# Designing a nanobody against a P-II nitrogen regulator

The target was a P-II family nitrogen regulator from Actinomycetota.

Target sequence: MMKIEAVVVRDRVETVMEAVEAATGHVGVTVIEAVGHGREKGITHEYRGRVFESRFLPKALMTFVVRDELADAVIEAIADAARTGHENGDGICWMTPVSGVTHNRTGAPLEEKEPA

Starting nanobody, numbered sequentially rather than by an antibody scheme: QVQLVETGGGLVQPGGSLRLSCTASGFTSTITLRTWYRQAPGKQRELVAVITRKNIHANYTDSVRGRFTISRDNTKNMVYLQMNSLKPEDTAVYYCNVWAYDSWGQGTQVTVSS

Structure prediction before any mutation:
């Protein structure tokens, strides 16, 4: 199995999830909201009536664990959906081989379908 | 600018076949999902099929699975939808797109009627 991880602009999380689902069917995803320092222009914030610029921009770390045959399709879906049209800041995605993937409910190896 | 041109629609009898073609140009990336959508009168546009850049993986909405086949020719930048065993409920305007692109072509009308 492959673990696919991606750092994307926070506003793109839902679009990325939809693209992955459309390309591969239903796959689980875990999302960690984050802030990232990149080359793109900073975000202006307002707090207690004062305006200031933050160097850290809203990002998300998305994690998928998929069968090996789906890995390329997931990468392509993420790359297409994460693209904002700006020069920088669209993020990156990567894959890592993983073993021992276990269904927490059953304790069994993760399969295409749950046992009946 | 991405430009999308759909062709190959027409009038067919139930059980017939059509092959739709899509030209898309103006891409700035080599990683691109290609899609077909359709919109029947009075309904929302719905996803029909998706294919990856490398032709390794294709996915379909349940109502067309086993009857429709999406394919692509990357050397000609063409995407196709082979539609077999057509039913009246397949009547719609068919659109191709790239994923997350917010502009649409003219589409091509498919009408399945006696």
């Amino acid at each position: 199995m492959m673990k696919i991880e991606a750092v994307v602009v926070r506003d793109r999380v839902e679009t990325v999830m939809e693209a992955v689902e459309a390309a591969t069917g239903h796959v689980g995803v875990t999302v960690i909201e984050a802030v990232g320092h990149g080359r793109e222009k900073g975000i202006t914030h307002e707090y207690r009536g004062r305006v200031f610029e933050s160097r850290f921009l809203p990002k998300a770390l998305m994690t998928f664990v998929v069968r090996d045959e789906l890995a390329d399709a997931v990468i392509e879906a993420i790359a297409d959906a994460a693209r904002t049209g700006h020069e920088n800041g669209d993020g990156i995605c990567w894959m890592t081989p993983v073993s021992g993937v276990t269904h927490n409910r059953t304790g069994a190896p993760l399969e295409e379908k749950e046992p009946a | 600018q991405v430009q999308l041109v759909e062709t190959g629609g027409g009038l067919v009898q139930p059980g017939g076949s059509l092959r739709l073609s899509c030209t898309a140009s103006g891409f700035t990336s080599t990683i691109t999902l290609r899609t077909w959508y359709r919109q029947a009168p009075g309904k929302q546009r719905e996803l029909v099929a998706v294919i990856t850049r490398k032709n390794i993986h294709a996915n379909y909405t349940d109502s067309v699975r086993g009857r429709f086949t999406i394919s692509r020719d990357n050397t000609k930048n063409m995407v196709y939808l082979q539609m077999n065993s057509l039913k009246p409920e397949d009547t719609a305007v068919y659109y191709c797109n790239v994923w997350a692109y917010d502009s649409w072509g003219q589409g091509t009308q498919v009408t399945v009627s006696s």

All structures and outcomes here were computed, and none was tested experimentally.

## Mutant 1

The binder's swaps were Thr52 to Asn and Arg53 to Ala in CDR2, and Ala100 to Val in CDR3. The starting design had no reliable placement on the target, so the old residues had no known partners. The mutant was predicted to weaken binding. It also failed to settle, leaving no contacts to explain the decline, and the start remained the working design.

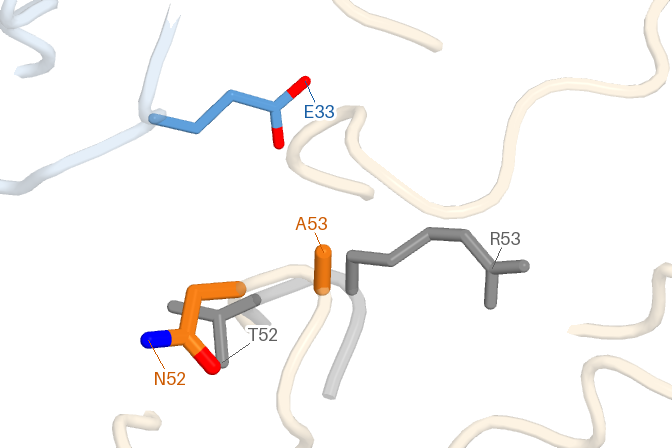
Thr52 to Asn and Arg53 to Ala near target Glu33, with the old binder overlaid on the new pose (old side chains gray, new ones orange, target residues blue). Throughout, dashed lines are the polar contacts of just the one model drawn; a bond that most other predictions lack is treated as absent in the text.

## Mutant 2

Ser29 to Phe in CDR1 accompanied Thr52 to Ser and Trp99 to Phe, again with no established contacts to lose. Together they were predicted to strengthen binding greatly, and this became the working design.

A well-defined complex emerged, with Phe29 against the target's loop residue Arg83, Ser52 against its Ala73, and Phe99 over its Ala19 and Ala22. Helical alanines offer a shallow nonpolar surface that may suit a flat ring, though no swap could be credited alone.

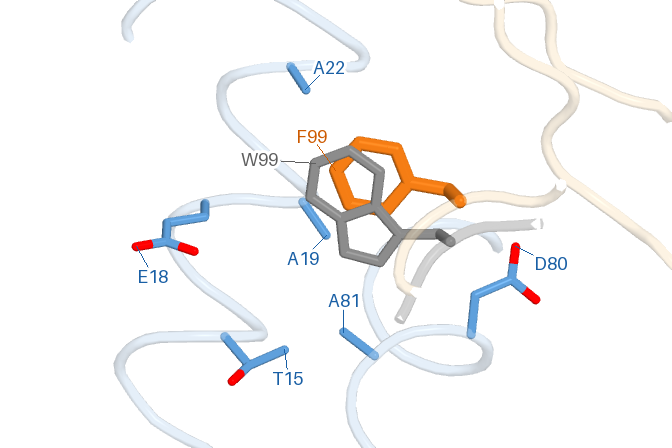
Trp99 to Phe, with target Glu18, Ala19, Ala22 and Asp80.

## Mutant 3

Thr32 to Val altered a CDR1 residue that touched target Glu76 and hydrogen-bonded to Asp80. Arg53 to Asn altered one whose backbone bonded to that same glutamate. The pair was predicted to weaken binding sharply, and the pose became uncertain. Valine resembles threonine but lacks its hydroxyl, so it may have suited these acidic surroundings less well.

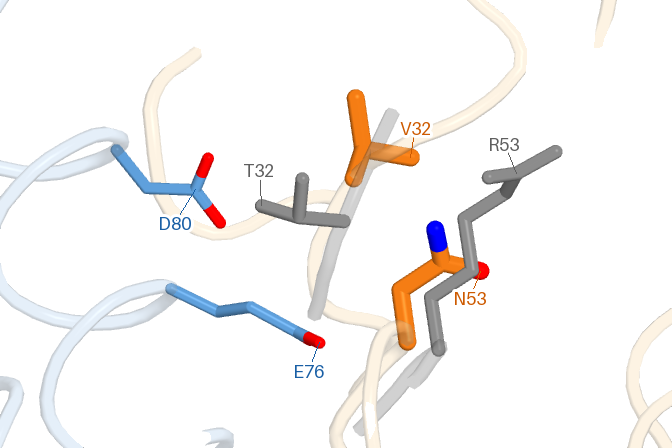
Thr32 to Val and Arg53 to Asn, overlaid on the earlier pose beside target Glu76 and Asp80.

## Mutant 4

The swaps were Leu33 to Tyr and Asn55 to Tyr. Leu33 had rested on target Ala23, Glu76 and Ala77, its backbone bonding to Asp80, while Asn55 had hydrogen-bonded to target Asp72. Binding was predicted to weaken greatly, with no dependable complex. Leu33 lay where two target helices met, and a tyrosine may have been too large there.

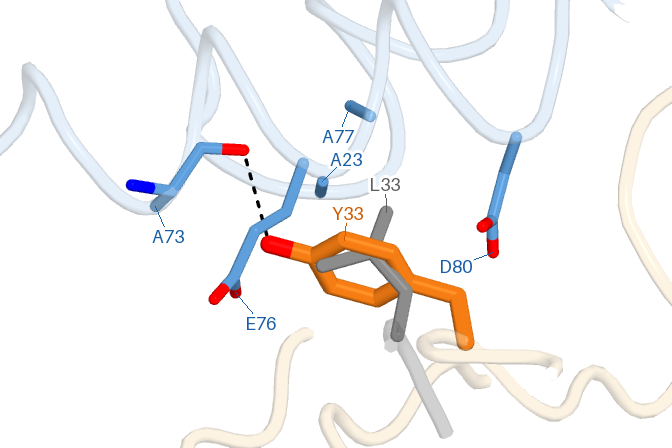
Leu33 to Tyr, with target Ala23, Glu76, Ala77 and Asp80.

## Mutant 5

This mutant combined Phe29 to Ser, His57 to Phe and Phe99 to Ile. On the target, Phe29 had touched Arg83, His57 had touched Leu70 and Ala73, and Phe99 had covered Ala19 and Ala22. The swaps were predicted to weaken binding severely, and the placement dissolved. Removing both phenylalanines that had arrived with the pose was a plausible cause, although His57 could also have mattered.

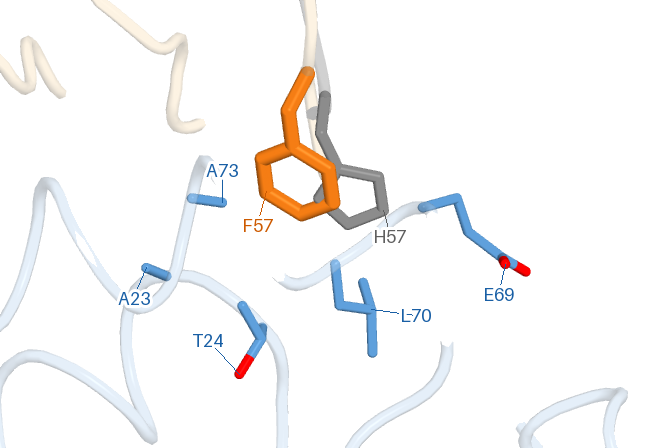
His57 to Phe, with target Thr24, Leu70 and Ala73.

## Mutant 6

Phe29 to Tyr, Asn55 to Asp and Phe99 to Ile changed the respective partners of target Arg83, Asp72 and the Ala19/Ala22 patch. Much weaker binding was predicted, without a settled pose. Asp55 would have put a negative charge beside the target's Asp72, and branched isoleucine may have covered the alanines less well than a ring.

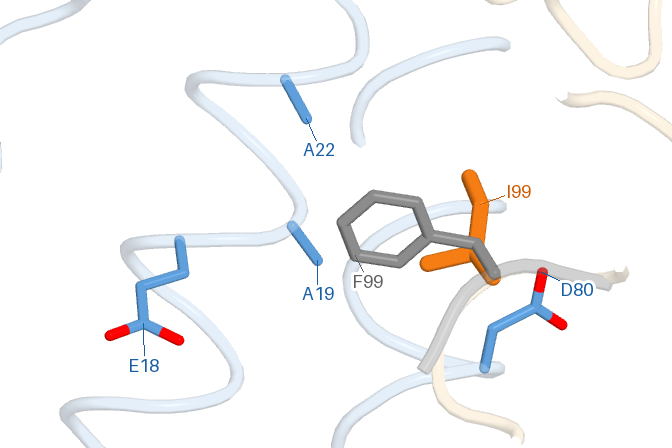
Phe99 to Ile, overlaid on the earlier pose near target Ala19 and Ala22.

## Mutant 7

Within CDR2 came Val50 to Tyr, Lys54 to Ser and His57 to Ile. Val50 had touched target Ala22 and Ala23, and His57 target Leu70 and Ala73. Lys54 had leaned on target Asp72, with a backbone bond to Glu76. This set was predicted to weaken binding substantially, and no clear pose survived. Tyrosine may have crowded the alanines, while serine removed a positive charge from an acidic neighbourhood.

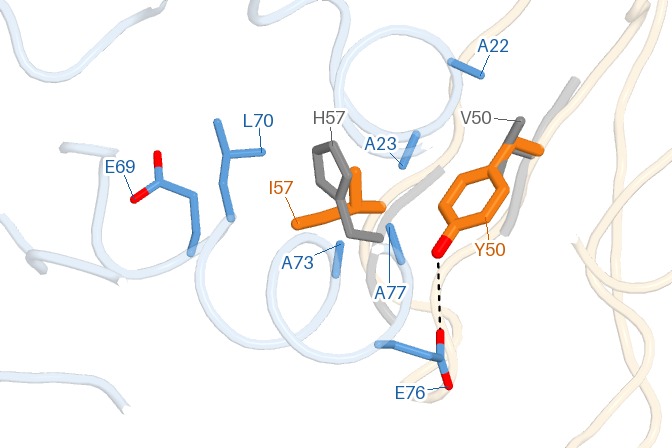
His57 to Ile and Val50 to Tyr, with target Ala22, Ala23, Leu70 and Ala73.

## Mutant 8

Thr30 to Asn changed a residue that only grazed target Arg83. With it came His57 to Lys, beside target Leu70 and Ala73, and Phe99 to Trp, over target Ala19 and Ala22. Predicted binding weakened greatly, and the nanobody lost its placement. The unplaced starting design had also carried Trp99, hinting that being aromatic was not enough and that ring size mattered.

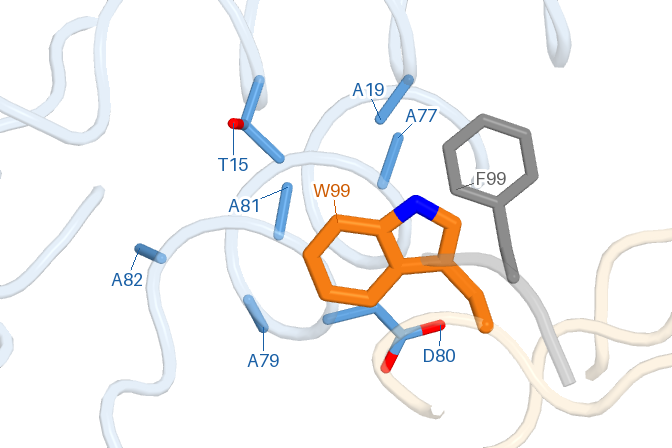
Phe99 to Trp, overlaid on the earlier pose among target Ala19, Ala77, Asp80 and Ala81.

## Mutant 9

Here the swaps were Phe29 to Tyr, Asn59 to Lys and Ala100 to Leu. Phe29 had met target Arg83, and Ala100 had brushed target Asp80 and Ala81. Asn59 had hydrogen-bonded to the backbone of target Ala22 while touching Ala23 and Thr24. The combination was predicted to weaken binding heavily and gave no reliable pose. Long, flexible lysine may have been unable to reproduce the short amide's bond.

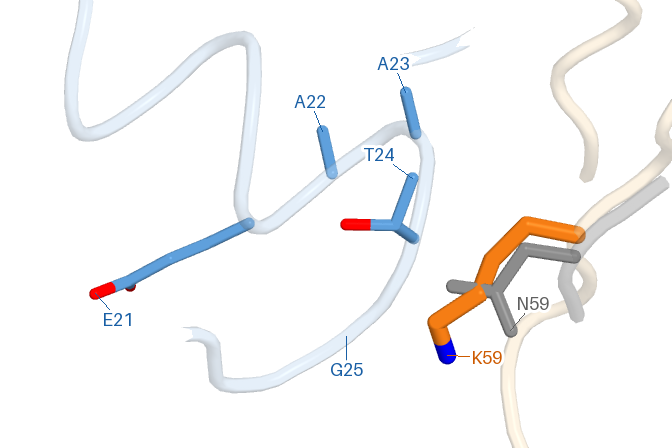
Asn59 to Lys, with target Glu21 through Gly25.

## Mutant 10

Leu33 to Tyr and Arg53 to Asn were joined by Phe99 to Glu. Leu33 had sat among target Ala23, Glu76 and Ala77, Arg53's backbone had bonded to target Glu76, and Phe99 had covered target Ala19 and Ala22. Binding was predicted to weaken drastically, leaving the pose undefined. Besides possible crowding by tyrosine, glutamate would have brought a negative charge to a nonpolar patch flanked by acids.

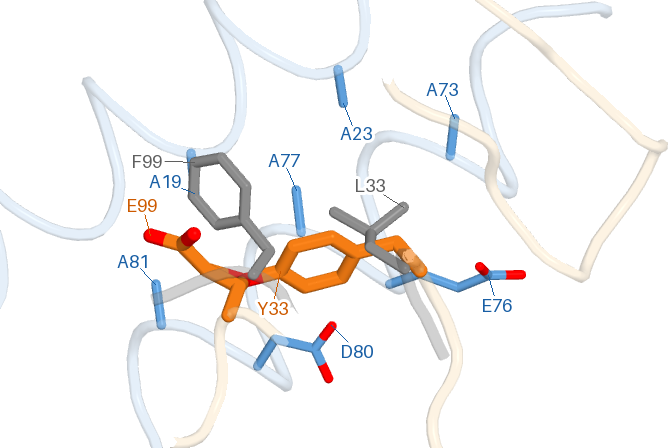
Leu33 to Tyr and Phe99 to Glu, overlaid on the earlier pose with target Ala19, Ala23, Ala77 and Asp80.

## Mutant 11

His57 to Asn replaced the ring against target Leu70 and Ala73, and Ala100 to Gln lengthened a residue that scarcely reached target Asp80 and Ala81. These swaps were predicted to weaken binding greatly, with no trustworthy placement. The smaller asparagine may have covered the leucine poorly, but the two effects could not be separated.

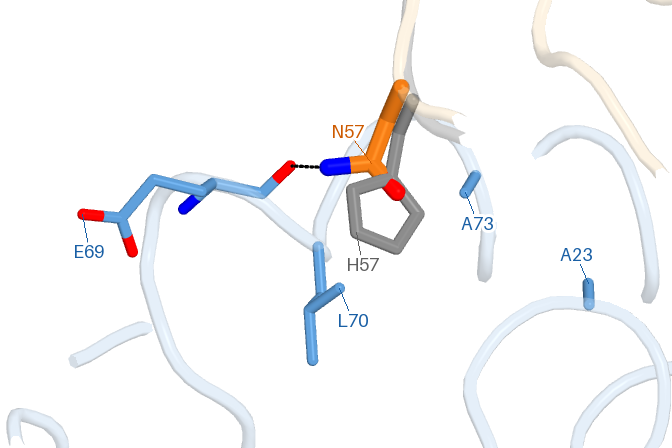
His57 to Asn, with target Ala23, Glu69, Leu70 and Ala73.

## Mutant 12

This mutant carried Val50 to Leu, Phe99 to Val and Ala100 to Leu. Val50 and Phe99 had shared the target's Ala19, Ala22 and Ala23 surface, while Ala100 had skimmed its Asp80 and Ala81. A large weakening of binding was predicted, and the complex became uncertain. All the new side chains were nonpolar, suggesting that this surface required a particular shape as well as hydrophobicity.

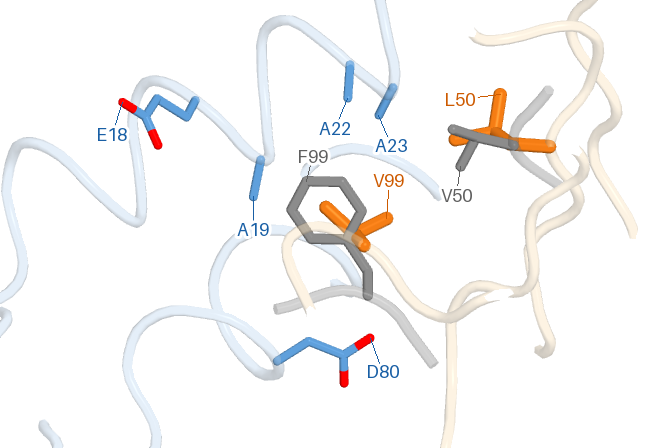
Phe99 to Val and Val50 to Leu, with target Ala19, Ala22 and Ala23.

## Mutant 13

Ile31 to Phe and Thr32 to Ser were made alongside Ala100 to Gln. Ile31 had lacked a lasting partner, Thr32 had touched target Glu76 and bonded to Asp80, and Ala100 had been marginally near target Asp80 and Ala81. The mutant was predicted to strengthen binding and became the working design.

Phe31 now lay against target Asp80, and Ser32 bonded to that aspartate through its own backbone while still touching Glu76. Gln100 reached target Thr15, and Thr30's backbone gained a bond to target Arg83. The interface had apparently widened at its edges. Gln100's presence here also made Asn57 the likelier problem in mutant 11.

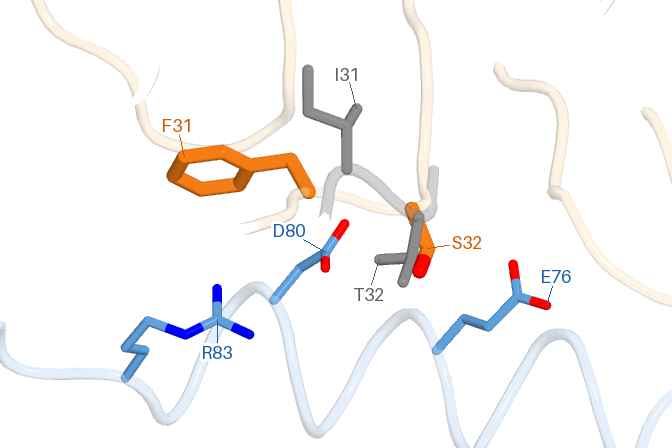
Thr32 to Ser and Ile31 to Phe, with target Glu76, Asp80 and Arg83.

## Mutant 14

Phe29 to Tyr and His57 to Asn changed residues then touching target Arg83 and target Thr24 and Leu70, respectively. They were predicted to weaken binding, although the pose held. Tyr29 still met the arginine, but Asn57 touched target Ala73 instead of histidine's partners. That lost reach seemed the likelier cause.

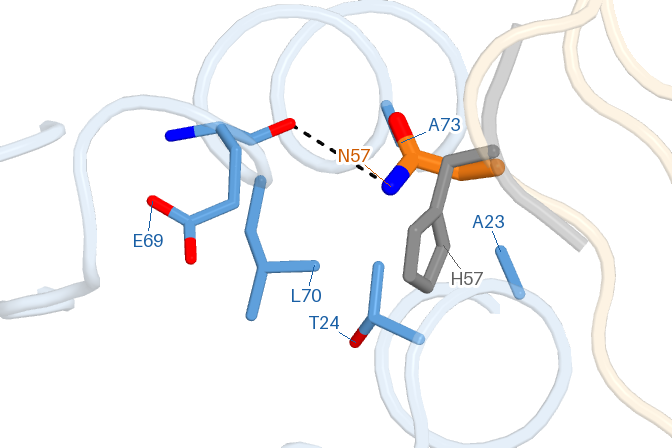
His57 to Asn, with target Thr24, Leu70 and Ala73.

## Mutant 15

The swaps were Ser32 to Tyr, Arg53 to Gln and Asn59 to Arg. The backbones of Ser32 and Arg53 had bonded to target Asp80 and Glu76, respectively, and Asn59 had bonded to target Ala22's backbone. Binding was predicted to weaken sharply, and no firm placement remained. Backbone bonds require close approach, which bulky side chains at binder positions 32 and 59 may have prevented.

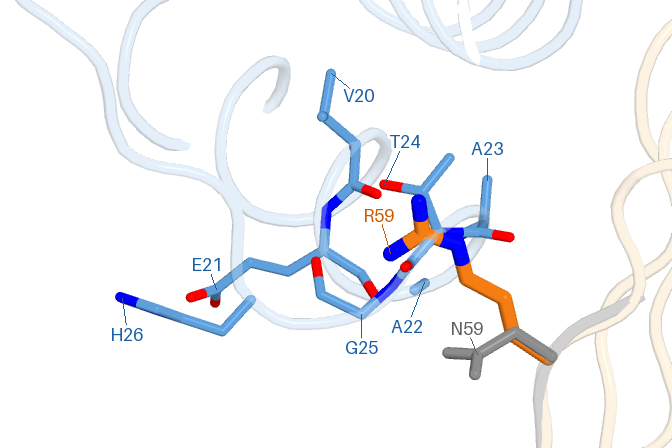
Asn59 to Arg, overlaid on the earlier pose beside target Val20 through His26.

## Mutant 16

Val50 to Ile added a carbon against target Ala22 and Ala23, and Ala58 to Asp changed a residue in faint contact with target Ala23. The pair was predicted to weaken binding greatly, despite keeping a pose.

Ile50 retained valine's partners, while Asp58 found no steady one. His57 gained a bond to target Ala23's backbone and Gln100 touched target Ala81, but Phe99 lost target Ala22. Extra bulk may have displaced the ring, or the new acid may have been unwelcome on this acidic face. The contacts did not fully explain so large a decline.

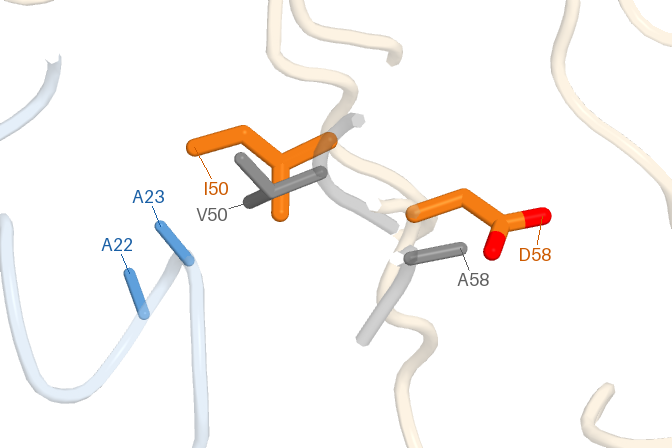
Val50 to Ile and Ala58 to Asp, with target Ala22 and Ala23.

## Mutant 17

Thr30 to Ser trimmed a residue whose backbone bonded to target Arg83, and Ile56 to Gln changed a CDR2 residue with no regular partner. This was predicted to strengthen binding, and both swaps entered the working design.

Ser30 kept the backbone bond, and Gln56 likewise stayed clear of the target. Nearby, Lys54 gained a salt bridge with target Asp72. The benefit may therefore have been indirect, perhaps through a subtle adjustment of CDR2.

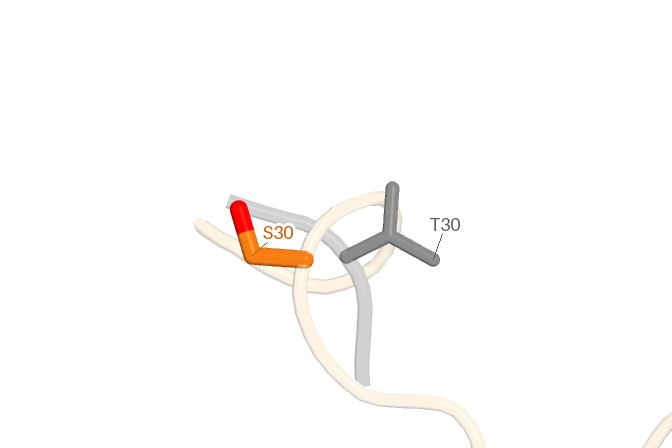
Thr30 to Ser, with no target residue near enough to be drawn.

## Mutant 18

Leu33 to Phe came with Lys54 to Ser and Asn59 to Gly. Leu33 had nestled against target Ala23, Ala77 and Asp80, Lys54 had paired with target Asp72, and Asn59 had bonded to the backbone of target Glu21 and Ala22. The swaps were predicted to weaken binding severely, and the pose was lost. Serine and glycine could not supply those side-chain interactions, and phenylalanine, like tyrosine, may have overfilled leucine's space.

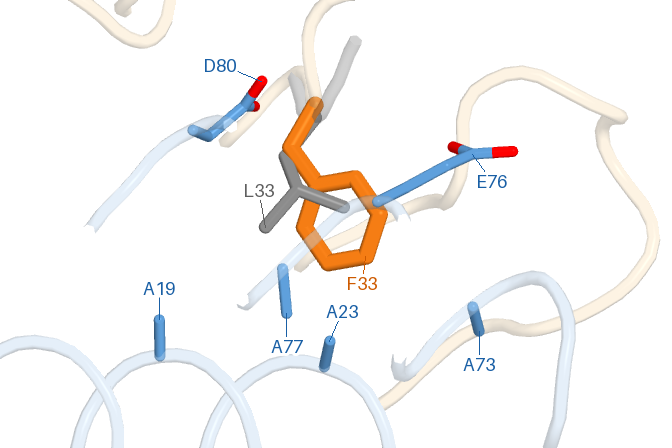
Leu33 to Phe, overlaid on the earlier pose with target Ala23, Ala77 and Asp80.

## Mutant 19

Ser32 to Asn, Ser52 to Phe and His57 to Gln were combined. On the target, Ser32 had engaged Glu76 and Asp80, Ser52 had touched Ala73, and His57 had spanned Thr24, Leu70 and Ala73. Predicted binding weakened greatly, with no convincing complex. A phenyl ring probably needed more room than position 52 offered, though the other swaps may have contributed.

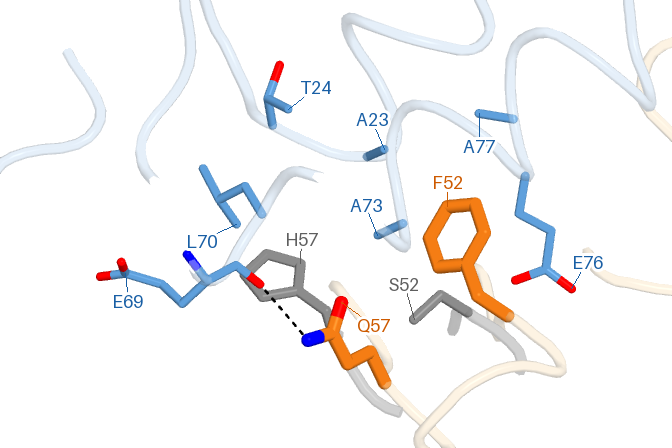
Ser52 to Phe and His57 to Gln, with target Thr24, Leu70, Ala73 and Glu76.

## What this target wants from a binder

The best design was mutant 17, which included the swaps from mutants 2 and 13 and was predicted to bind far more strongly than the start.

Final sequence: QVQLVETGGGLVQPGGSLRLSCTASGFTFSFSLRTWYRQAPGKQRELVAVISRKNQHANYTDSVRGRFTISRDNTKNMVYLQMNSLKPEDTAVYYCNVFQYDSWGQGTQVTVSS

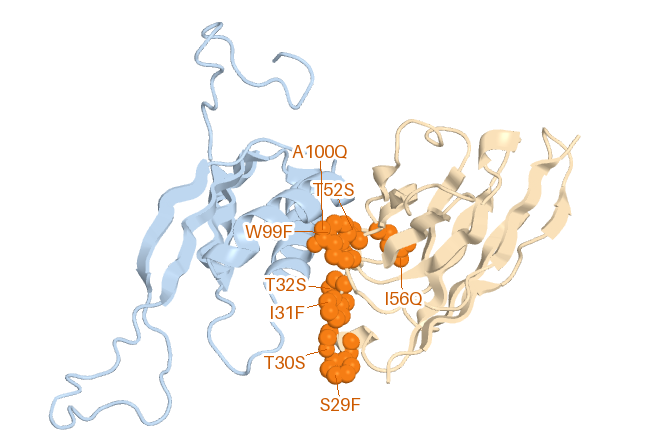
The whole final complex, with the target pale blue, the binder pale orange and side chains that differ from the start as orange spheres.

The predictions favored closely fitted nonpolar side chains on the target's alanine-rich helices. These were the binder's Phe99 over Ala19 and Ala22, Val50 on Ala22 and Ala23, and Leu33 on Ala23 and Ala77, supported by framework Leu47 on Ala22. The binder's small Ser52 and the ring of His57 covered target Ala73, with the histidine also reaching Thr24 and Leu70.

Around this core, the predictions favored polar partners for the target's acids. The binder's Lys54 and Asn55 met Asp72, its Gln100 bonded to Glu18, and its short Asn59 amide bonded to the backbone of Glu21 and Ala22. The binder's own backbone held target Glu76 through residues 53 and 54, Asp80 through 32 and 33, and Arg83 through 30. A small serine suited binder position 32, beside a Phe31 ring resting on target Asp80.

The predictions disfavored mutants with extra bulk at binder positions 32, 33, 50, 52 or 59, new acids at 55, 58 or 99, or replacements for Arg53, Lys54, His57 or Phe99. Because swaps always came in groups, these preferences remained inferences about each position.